# A nanobody against a 3-hydroxyacyl-ACP dehydratase

The target is 3-hydroxyacyl-[acyl-carrier-protein] dehydratase from Anaerospora hongkongensis: MRSREMELLLPQRDPFLFVDELISADSREITGVMTYDTAFPFYQEYVPGKKTVPPTLLIEALVQCGGAGVNKLGITGRELWGLAALEKVRFFAAVSPGSSIKMVVQNHKLSSRLIKQSGESFCNGRRILRATWFCLKLNAALR

The starting binder is a 113-residue nanobody: DVQLVESGGGLVQPGGSLRLSCAASESIATIPYFAWYRQGPGEQRELVAVIDDEGNTIYADSVKGRFTISRDNAKNMVYLLMSNLRPEDTAVYYCNRFLATPWGQGTQVTVSS

In silico complex, binder last:
């Protein structure tokens, strides 16, 4: 069930909003959740009959969680942040319909135009993925 | 378009230092982001460091604490000071504006014993 707060924190909208709720956010750590159900429109099916969330969308969810948390911390409105780079990406498990995912994001650098974060996603305590990423403010980059 | 020319690469022993330079053909004062990238043999190009127009910086974990990106808007220069170099830092290094193409020729850094 999606929190109405998410539309205040992120510019993305359905079907491209992949965080249901922020649980907590502070200068060091941001936590959010997402449940993937039958309404999710982007499942892939490498094995017939076995739907999974595309790994690239799991990364996008984690990055959205990080961005929503940064906006909640003291940047009002929905800043347009662009993903500049990914590093140290590792997947540990697939995500299927019915899964509820906890996202935990660490803040390594927060500034007016550049952020560096890392994060992990979990299902029932099992790690799904981890990544490190850089974002920058897109309106400045397009100048 | 701003043209960017990398220089300052070379052969260096492990533990050594180099400063890479990126000379711009025009004023860089209003350009909000510059970055250094590198591409090792058989590897994908990776981001090494970013600097914005306020002096904020971000580094890849593999180089944090060893490399320093800087910019000098008066001289239209961007720099990468590399210290405590390791064989894993061997690559062609590229300077670019973020979201910009094309890439320059790059400058080769080779770290060997």

The site is mostly β-strand, with adjoining loops and a helix near the target's C-terminus. It offers the nonpolar side chains of Leu114, Phe134, Leu136 and Leu138 alongside the basic Lys109, Arg113 and Lys116.

All structures and changes in binding here come from computation, not experiment. Nanobody residues are numbered sequentially along the chain, and each trial is compared with the parent, the best design up to that point.

## The three CDR loops

Trial 1 changes the binder's Asp53 to Ala in CDR2. The starting design has no reliable placement on the target, so the aspartate has no assignable partner. Predicted affinity is lower. The variant cannot be placed either, leaving no contacts to explain the loss.

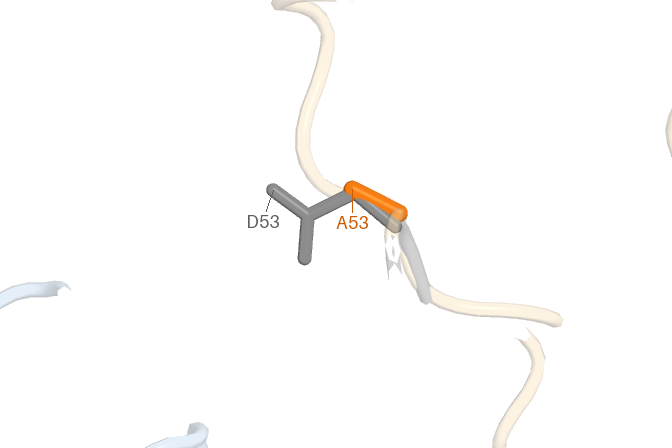
Asp53 to Ala, with the old binder laid onto the new pose, the old side chain gray and the new one orange; no target residue (blue in these close-ups) is near enough to draw. Here and below, any dashes link polar atoms that lie close in one sampled model; the text follows the consensus of the predictions, so the two can differ.

Trial 2 changes Leu99 to Phe in CDR3, again without known contacts for the old residue. This is a poorer predicted binder. Its position remains uncertain, so the result says little about what phenylalanine could do in a defined interface.

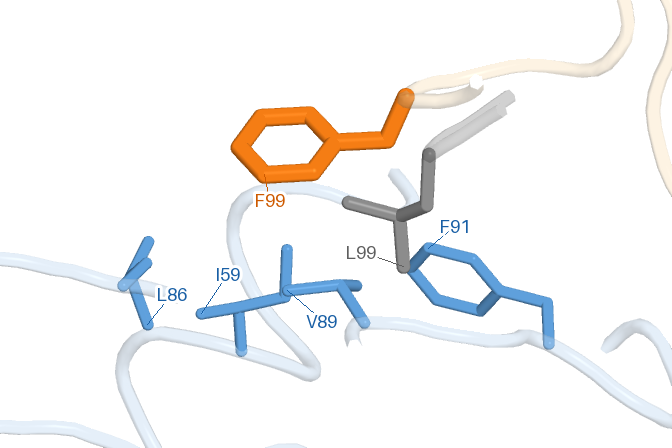
Leu99 to Phe, with the old binder laid onto the new pose, near target Ile59, Leu86, Val89 and Phe91.

Trial 3 alters each loop of the unplaced starting design: Thr30 to Asn, Asn56 to Asp and Phe98 to Val. Predicted binding is improved, and this becomes the parent. A defined pose now emerges. Asn30 makes a backbone hydrogen bond with target Arg143, Asp56 forms a salt bridge with target Lys109, and Val98 rests against target Leu136. An acid suits this basic edge of the site, but the gain cannot be assigned to any one replacement.

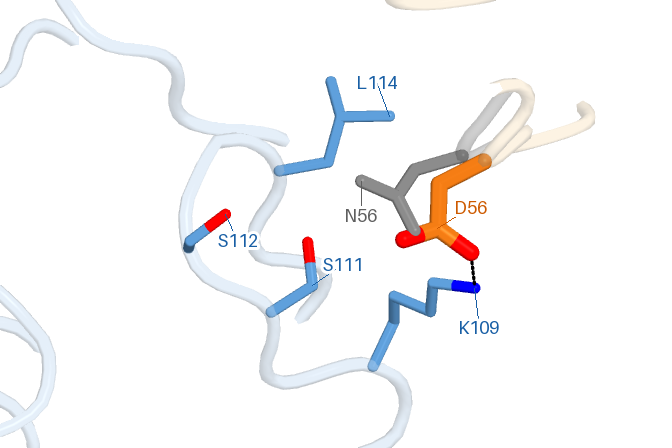
Asn56 to Asp, with target Lys109, Ser111, Ser112 and Leu114.

## Around target Arg113, Leu114 and Leu136

Trial 4 changes Tyr33 to Val in CDR1. The tyrosine lies against the target's Arg113, Leu114, Leu136, Ala140 and Ala141 and hydrogen-bonds to the backbone of Arg113 and Lys137. The variant is predicted to bind worse. Valine reaches only Leu114, and the binder's Arg97 loses its hydrogen bond to the backbone of target Arg143. New contacts from the binder's Pro32 and Glu54 apparently cannot make up for the missing ring and hydroxyl.

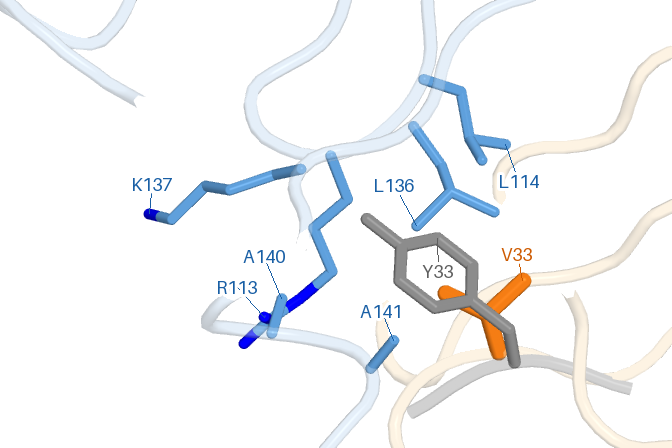
Tyr33 to Val, with target Arg113, Leu114, Leu136, Lys137, Ala140 and Ala141.

Trial 5 combines Tyr33 to Leu, Asp53 to Asn and Ile58 to Thr. In the parent, Tyr33 has the contacts just described, Asp53 forms a salt bridge with target Arg113, and Ile58 touches target Lys109, Leu114 and Phe134. Predicted affinity is much lower, and the binder no longer has a dependable position. A hydroxyl, a charge and some nonpolar surface go at once, and any of them could matter.

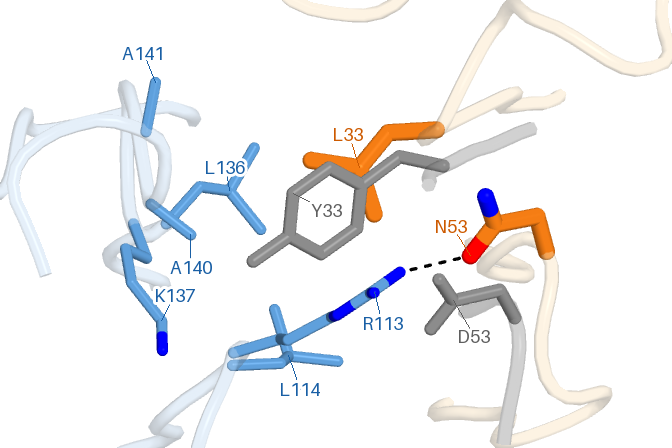
Tyr33 to Leu and Asp53 to Asn, with target Arg113, Leu114, Leu136, Lys137, Ala140 and Ala141.

Trial 6 makes Tyr33 to Trp, Asp56 to Phe and Arg97 to Ser. The old residues supply, respectively, the ring over target Leu114 and Leu136, the salt bridge to Lys109 and the hydrogen bond to Arg143. The result is expected to be a far weaker binder, and its pose is unresolved. Tryptophan may be too bulky, but the other replacements also remove polar links.

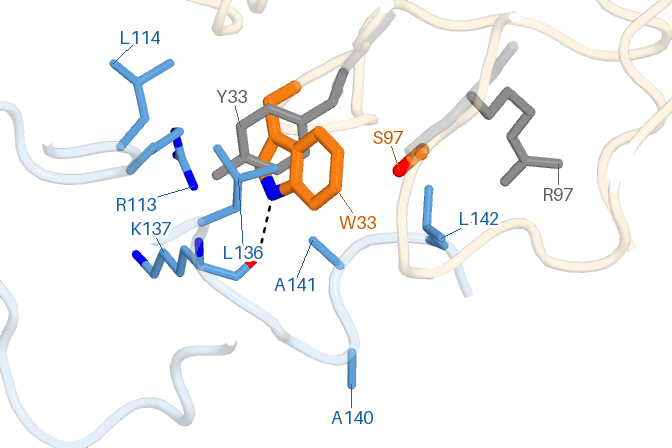
Tyr33 to Trp and Arg97 to Ser, with target Arg113, Leu114, Leu136, Lys137 and Ala140 to Leu142.

Trial 7 brings Glu54 to Asp, Ile58 to Tyr and Arg97 to Glu. Glu54 only grazes target Ser112 and Arg113, whereas Ile58 sits against Lys109, Leu114 and Phe134, and Arg97 bonds to the Arg143 backbone. Predicted binding is greatly reduced, again with no trustworthy pose. Crowding at 58 and the charge reversal at 97, near the target's C-terminus, are both plausible causes.

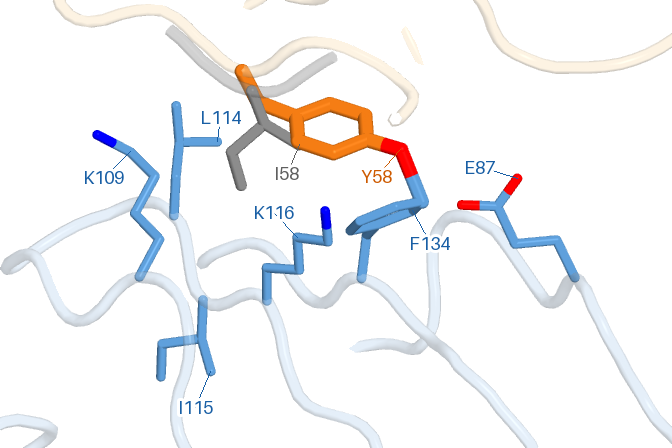
Ile58 to Tyr, with target Glu87, Lys109, Leu114, Ile115, Lys116 and Phe134.

## The Gly82–Ala84 strand and the neighboring sheet

Trial 8 returns to Leu99 to Phe, now in a parent where the leucine just brushes target Leu136, Leu138, Ala141 and Leu142. This is a better predicted binder, and Phe99 is carried forward. The ring lies against target Gly82, Leu83, Ala84 and Leu138, where the small glycine and alanine probably leave room for a flat group. Elsewhere, the binder's Thr57 gains a backbone hydrogen bond with target Lys109 and Asp56 reaches Leu114, while CDR1 gives up contact with Ala140 and Ala141. The contrast with trial 2 suggests that the ring helps only once the rest of the binder holds it in place.

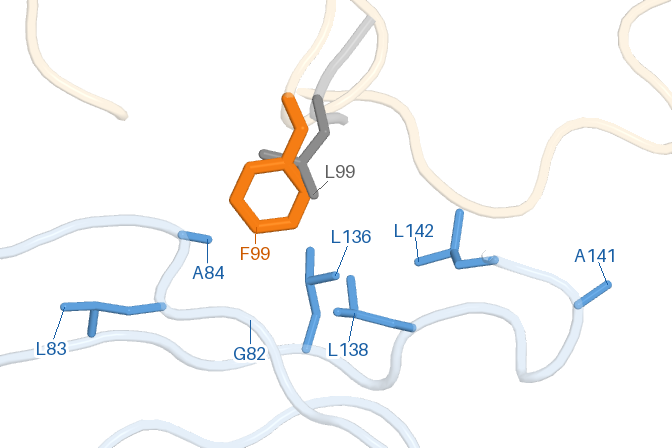
Leu99 to Phe, with target Gly82, Leu83, Ala84, Leu136, Leu138, Ala141 and Leu142.

Trial 9 joins Tyr33 to Phe, Ile58 to Val and Phe99 to Arg. Tyr33 still bonds to the backbone of target Arg113 and Lys137, Ile58 now spans Lys109, Leu114 to Lys116 and Phe134, and Phe99 covers the Gly82 strand. The variant is predicted to bind much worse. Phe33 keeps broad contact but makes no hydrogen bonds, Val58 misses Leu114 and Ile115, and Arg99 hardly meets the surface. The blame cannot be divided among them.

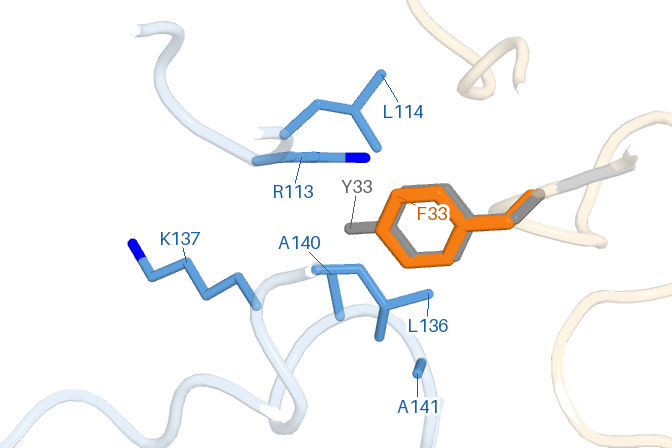
Tyr33 to Phe, with target Arg113, Leu114, Leu136, Lys137, Ala140 and Ala141.

Trial 10 changes only Ile58 to Arg, at the residue lying across target Leu114 and Phe134 between Lys109 and Lys116. Predicted affinity falls sharply, and the binder cannot be placed with confidence. A positive charge probably fits badly on a nonpolar patch flanked by lysines.

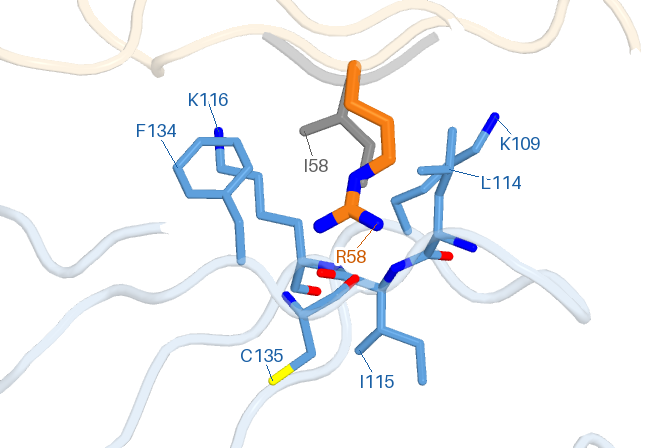
Ile58 to Arg, with the variant laid onto the earlier design's pose, near target Lys109, Leu114 to Lys116, Phe134 and Cys135.

Trial 11 makes Tyr33 to Ser, Asp56 to Glu and Tyr59 to Asp. Tyr33 covers target Leu114, Leu136 and Lys137, Asp56 pairs with Lys109 and touches Leu114, and Tyr59 has a backbone hydrogen bond with Lys116. This is a much poorer predicted binder. Glu56 keeps the salt bridge and Asp59 the backbone bond, but Ser33 scarcely reaches Leu136, and the bond from binder Thr57 to target Lys109 disappears. Losing the tyrosine is a likely cause, though it is not isolated here.

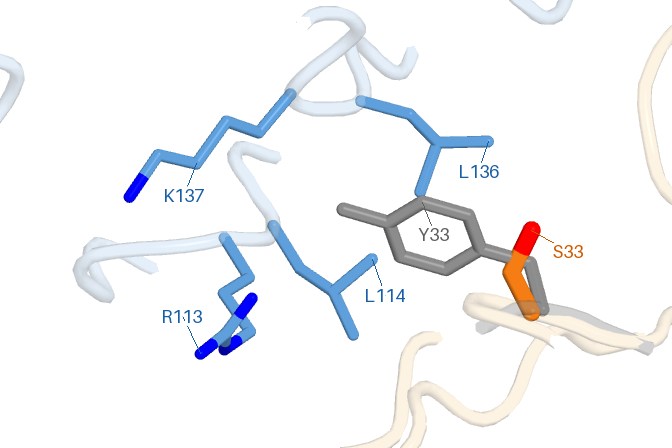
Tyr33 to Ser, with target Arg113, Leu114, Leu136 and Lys137.

## CDR1 and CDR2 along the Lys109–Lys116 segment

Trial 12 changes Ile58 to Met, replacing the branched side chain that touches target Lys109, Leu114 to Lys116 and Phe134. Predicted affinity is higher, and this design becomes the parent. Methionine's contacts narrow to Leu114 and Phe134, while the binder's Pro32 regains target Ala140 and Ala141 and Glu54 settles against Arg113. A flexible, uncharged chain may let the loops seat better, although the contacts alone do not establish why it helps.

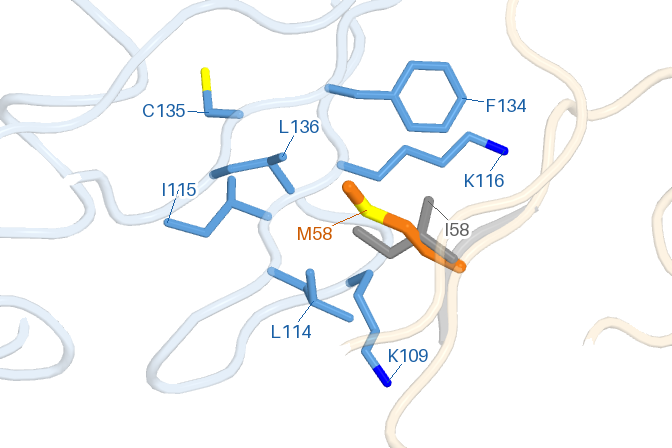
Ile58 to Met, with target Lys109, Leu114 to Lys116 and Phe134 to Leu136.

Trial 13 changes Tyr33 to Asn. In this parent the tyrosine rests on target Arg113, Leu114 and Leu136 and hydrogen-bonds to the Lys137 backbone. Predicted binding is severely reduced. Asparagine touches only Leu136, and the binder's Asp56 slips off target Leu114. As with valine, a short side chain seems unable to cover the leucines and also reach the backbone.

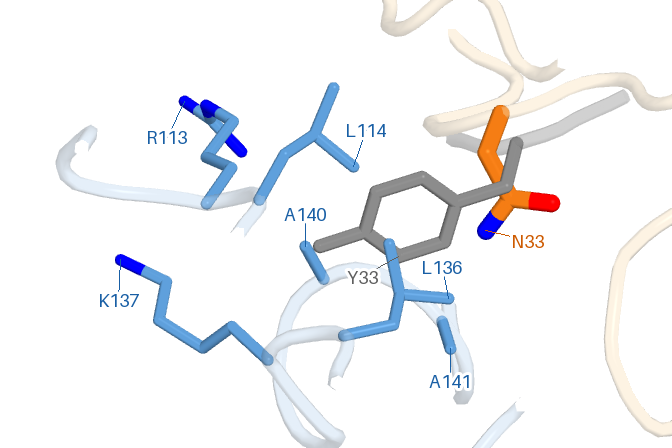
Tyr33 to Asn, with target Arg113, Leu114, Leu136, Lys137, Ala140 and Ala141.

Trial 14 combines Pro32 to Val, Thr57 to Glu and Met58 to Phe. Pro32 meets target Ala140 and Ala141, Thr57 has its backbone bond with Lys109, and Met58 covers Leu114 and Phe134. The variant is expected to be a much weaker binder. Val32 trades Ala141 for Arg113, Glu57 retains the bond, and Phe58 trades Leu114 for Lys116. The binder's Tyr59 also loses its backbone bond with target Lys116. A rigid ring at 58 may displace CDR2, but the other replacements could contribute.

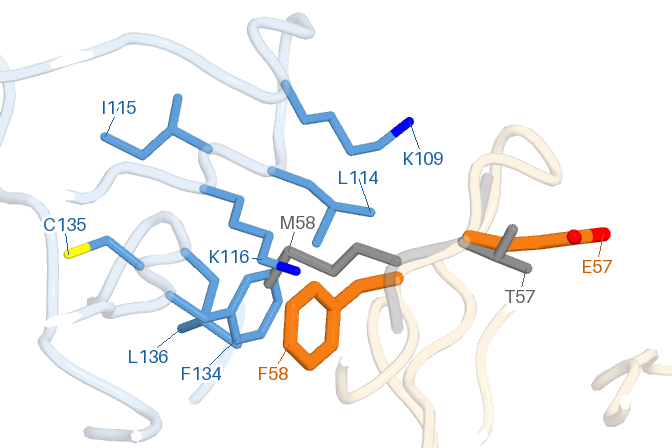
Met58 to Phe and Thr57 to Glu, with target Lys109, Leu114 to Lys116 and Phe134 to Leu136.

Trial 15 changes Asp56 to Phe alone. The aspartate pairs with target Lys109, hydrogen-bonds to Ser111 and touches Leu114. Predicted affinity is far lower. The ring makes only glancing contact with Leu114, and Met58's new contacts with target Ile115 and Lys116 do not compensate. This spot appears to need a polar, preferably acidic, group.

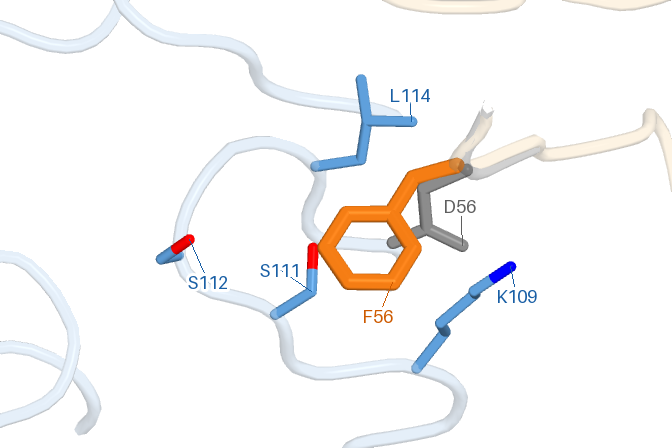
Asp56 to Phe, with target Lys109, Ser111, Ser112 and Leu114.

Trial 16 makes Val50 to Glu, Asp53 to Ser and Asp56 to Glu. Val50 sits at the fringe of target Leu114 and Leu136, Asp53 pairs with Arg113, and Asp56 engages Lys109, Ser111 and Leu114. The design is predicted to bind far worse and has no settled pose. Putting a charge beside the leucines and removing the Arg113 salt bridge could each be costly.

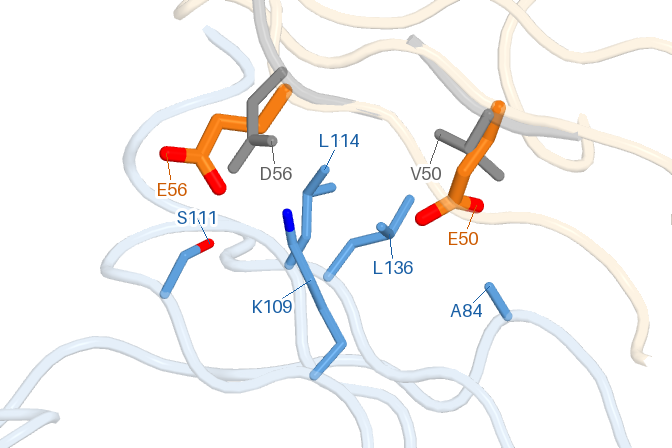
Asp56 to Glu and Val50 to Glu, with the variant laid onto the earlier design's pose, near target Ala84, Lys109, Ser111, Leu114 and Leu136.

## The whole interface

The best design is that of trial 12, carrying Thr30 to Asn, Asn56 to Asp, Ile58 to Met, Phe98 to Val and Leu99 to Phe. It is predicted to bind far better than the starting nanobody, with moderate confidence in the modelled interface.

Its sequence is: DVQLVESGGGLVQPGGSLRLSCAASESIANIPYFAWYRQGPGEQRELVAVIDDEGDTMYADSVKGRFTISRDNAKNMVYLLMSNLRPEDTAVYYCNRVFATPWGQGTQVTVSS

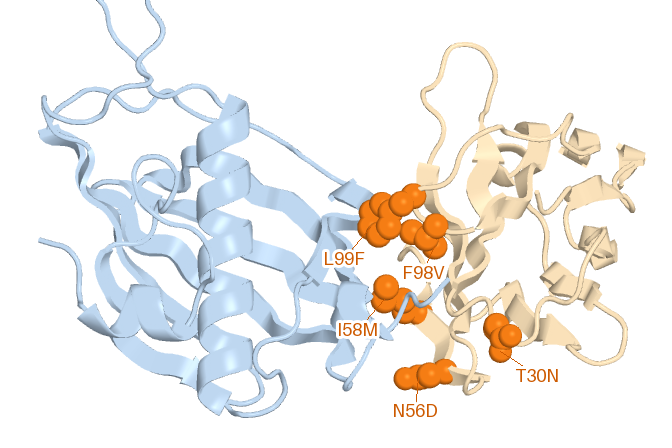
The final complex, with the target pale blue, the binder pale orange and the side chains that differ from the start as orange spheres.

The predictions favor a binder that covers the target's nonpolar center and meets its basic rim with acids. Single replacements support tyrosine at binder position 33, spanning target Leu114 and Leu136 and bonding to the Lys137 backbone; methionine at 58, over Leu114 and Phe134; phenylalanine at 99, against Gly82 to Ala84 and Leu138; and aspartate at 56, facing Lys109 and Ser111.

Other features rest mainly on the modelled structure. The binder's Asp53 and Glu54 pair with target Arg113, and its framework Asp61 pairs with Lys116, though close to the like-charged Glu87. Binder Leu47 and Val98 add nonpolar contact with target Phe134 and Leu136, respectively, while positions 57 and 59 hold CDR2 to the target through backbone hydrogen bonds.

The predictions argue most clearly against a short side chain at 33, a positive charge at 58 and an aromatic ring in place of the acid at 56. Rings at 58, arginine at 99 and glutamate at 50 also look unfavorable, but they appear only alongside other replacements.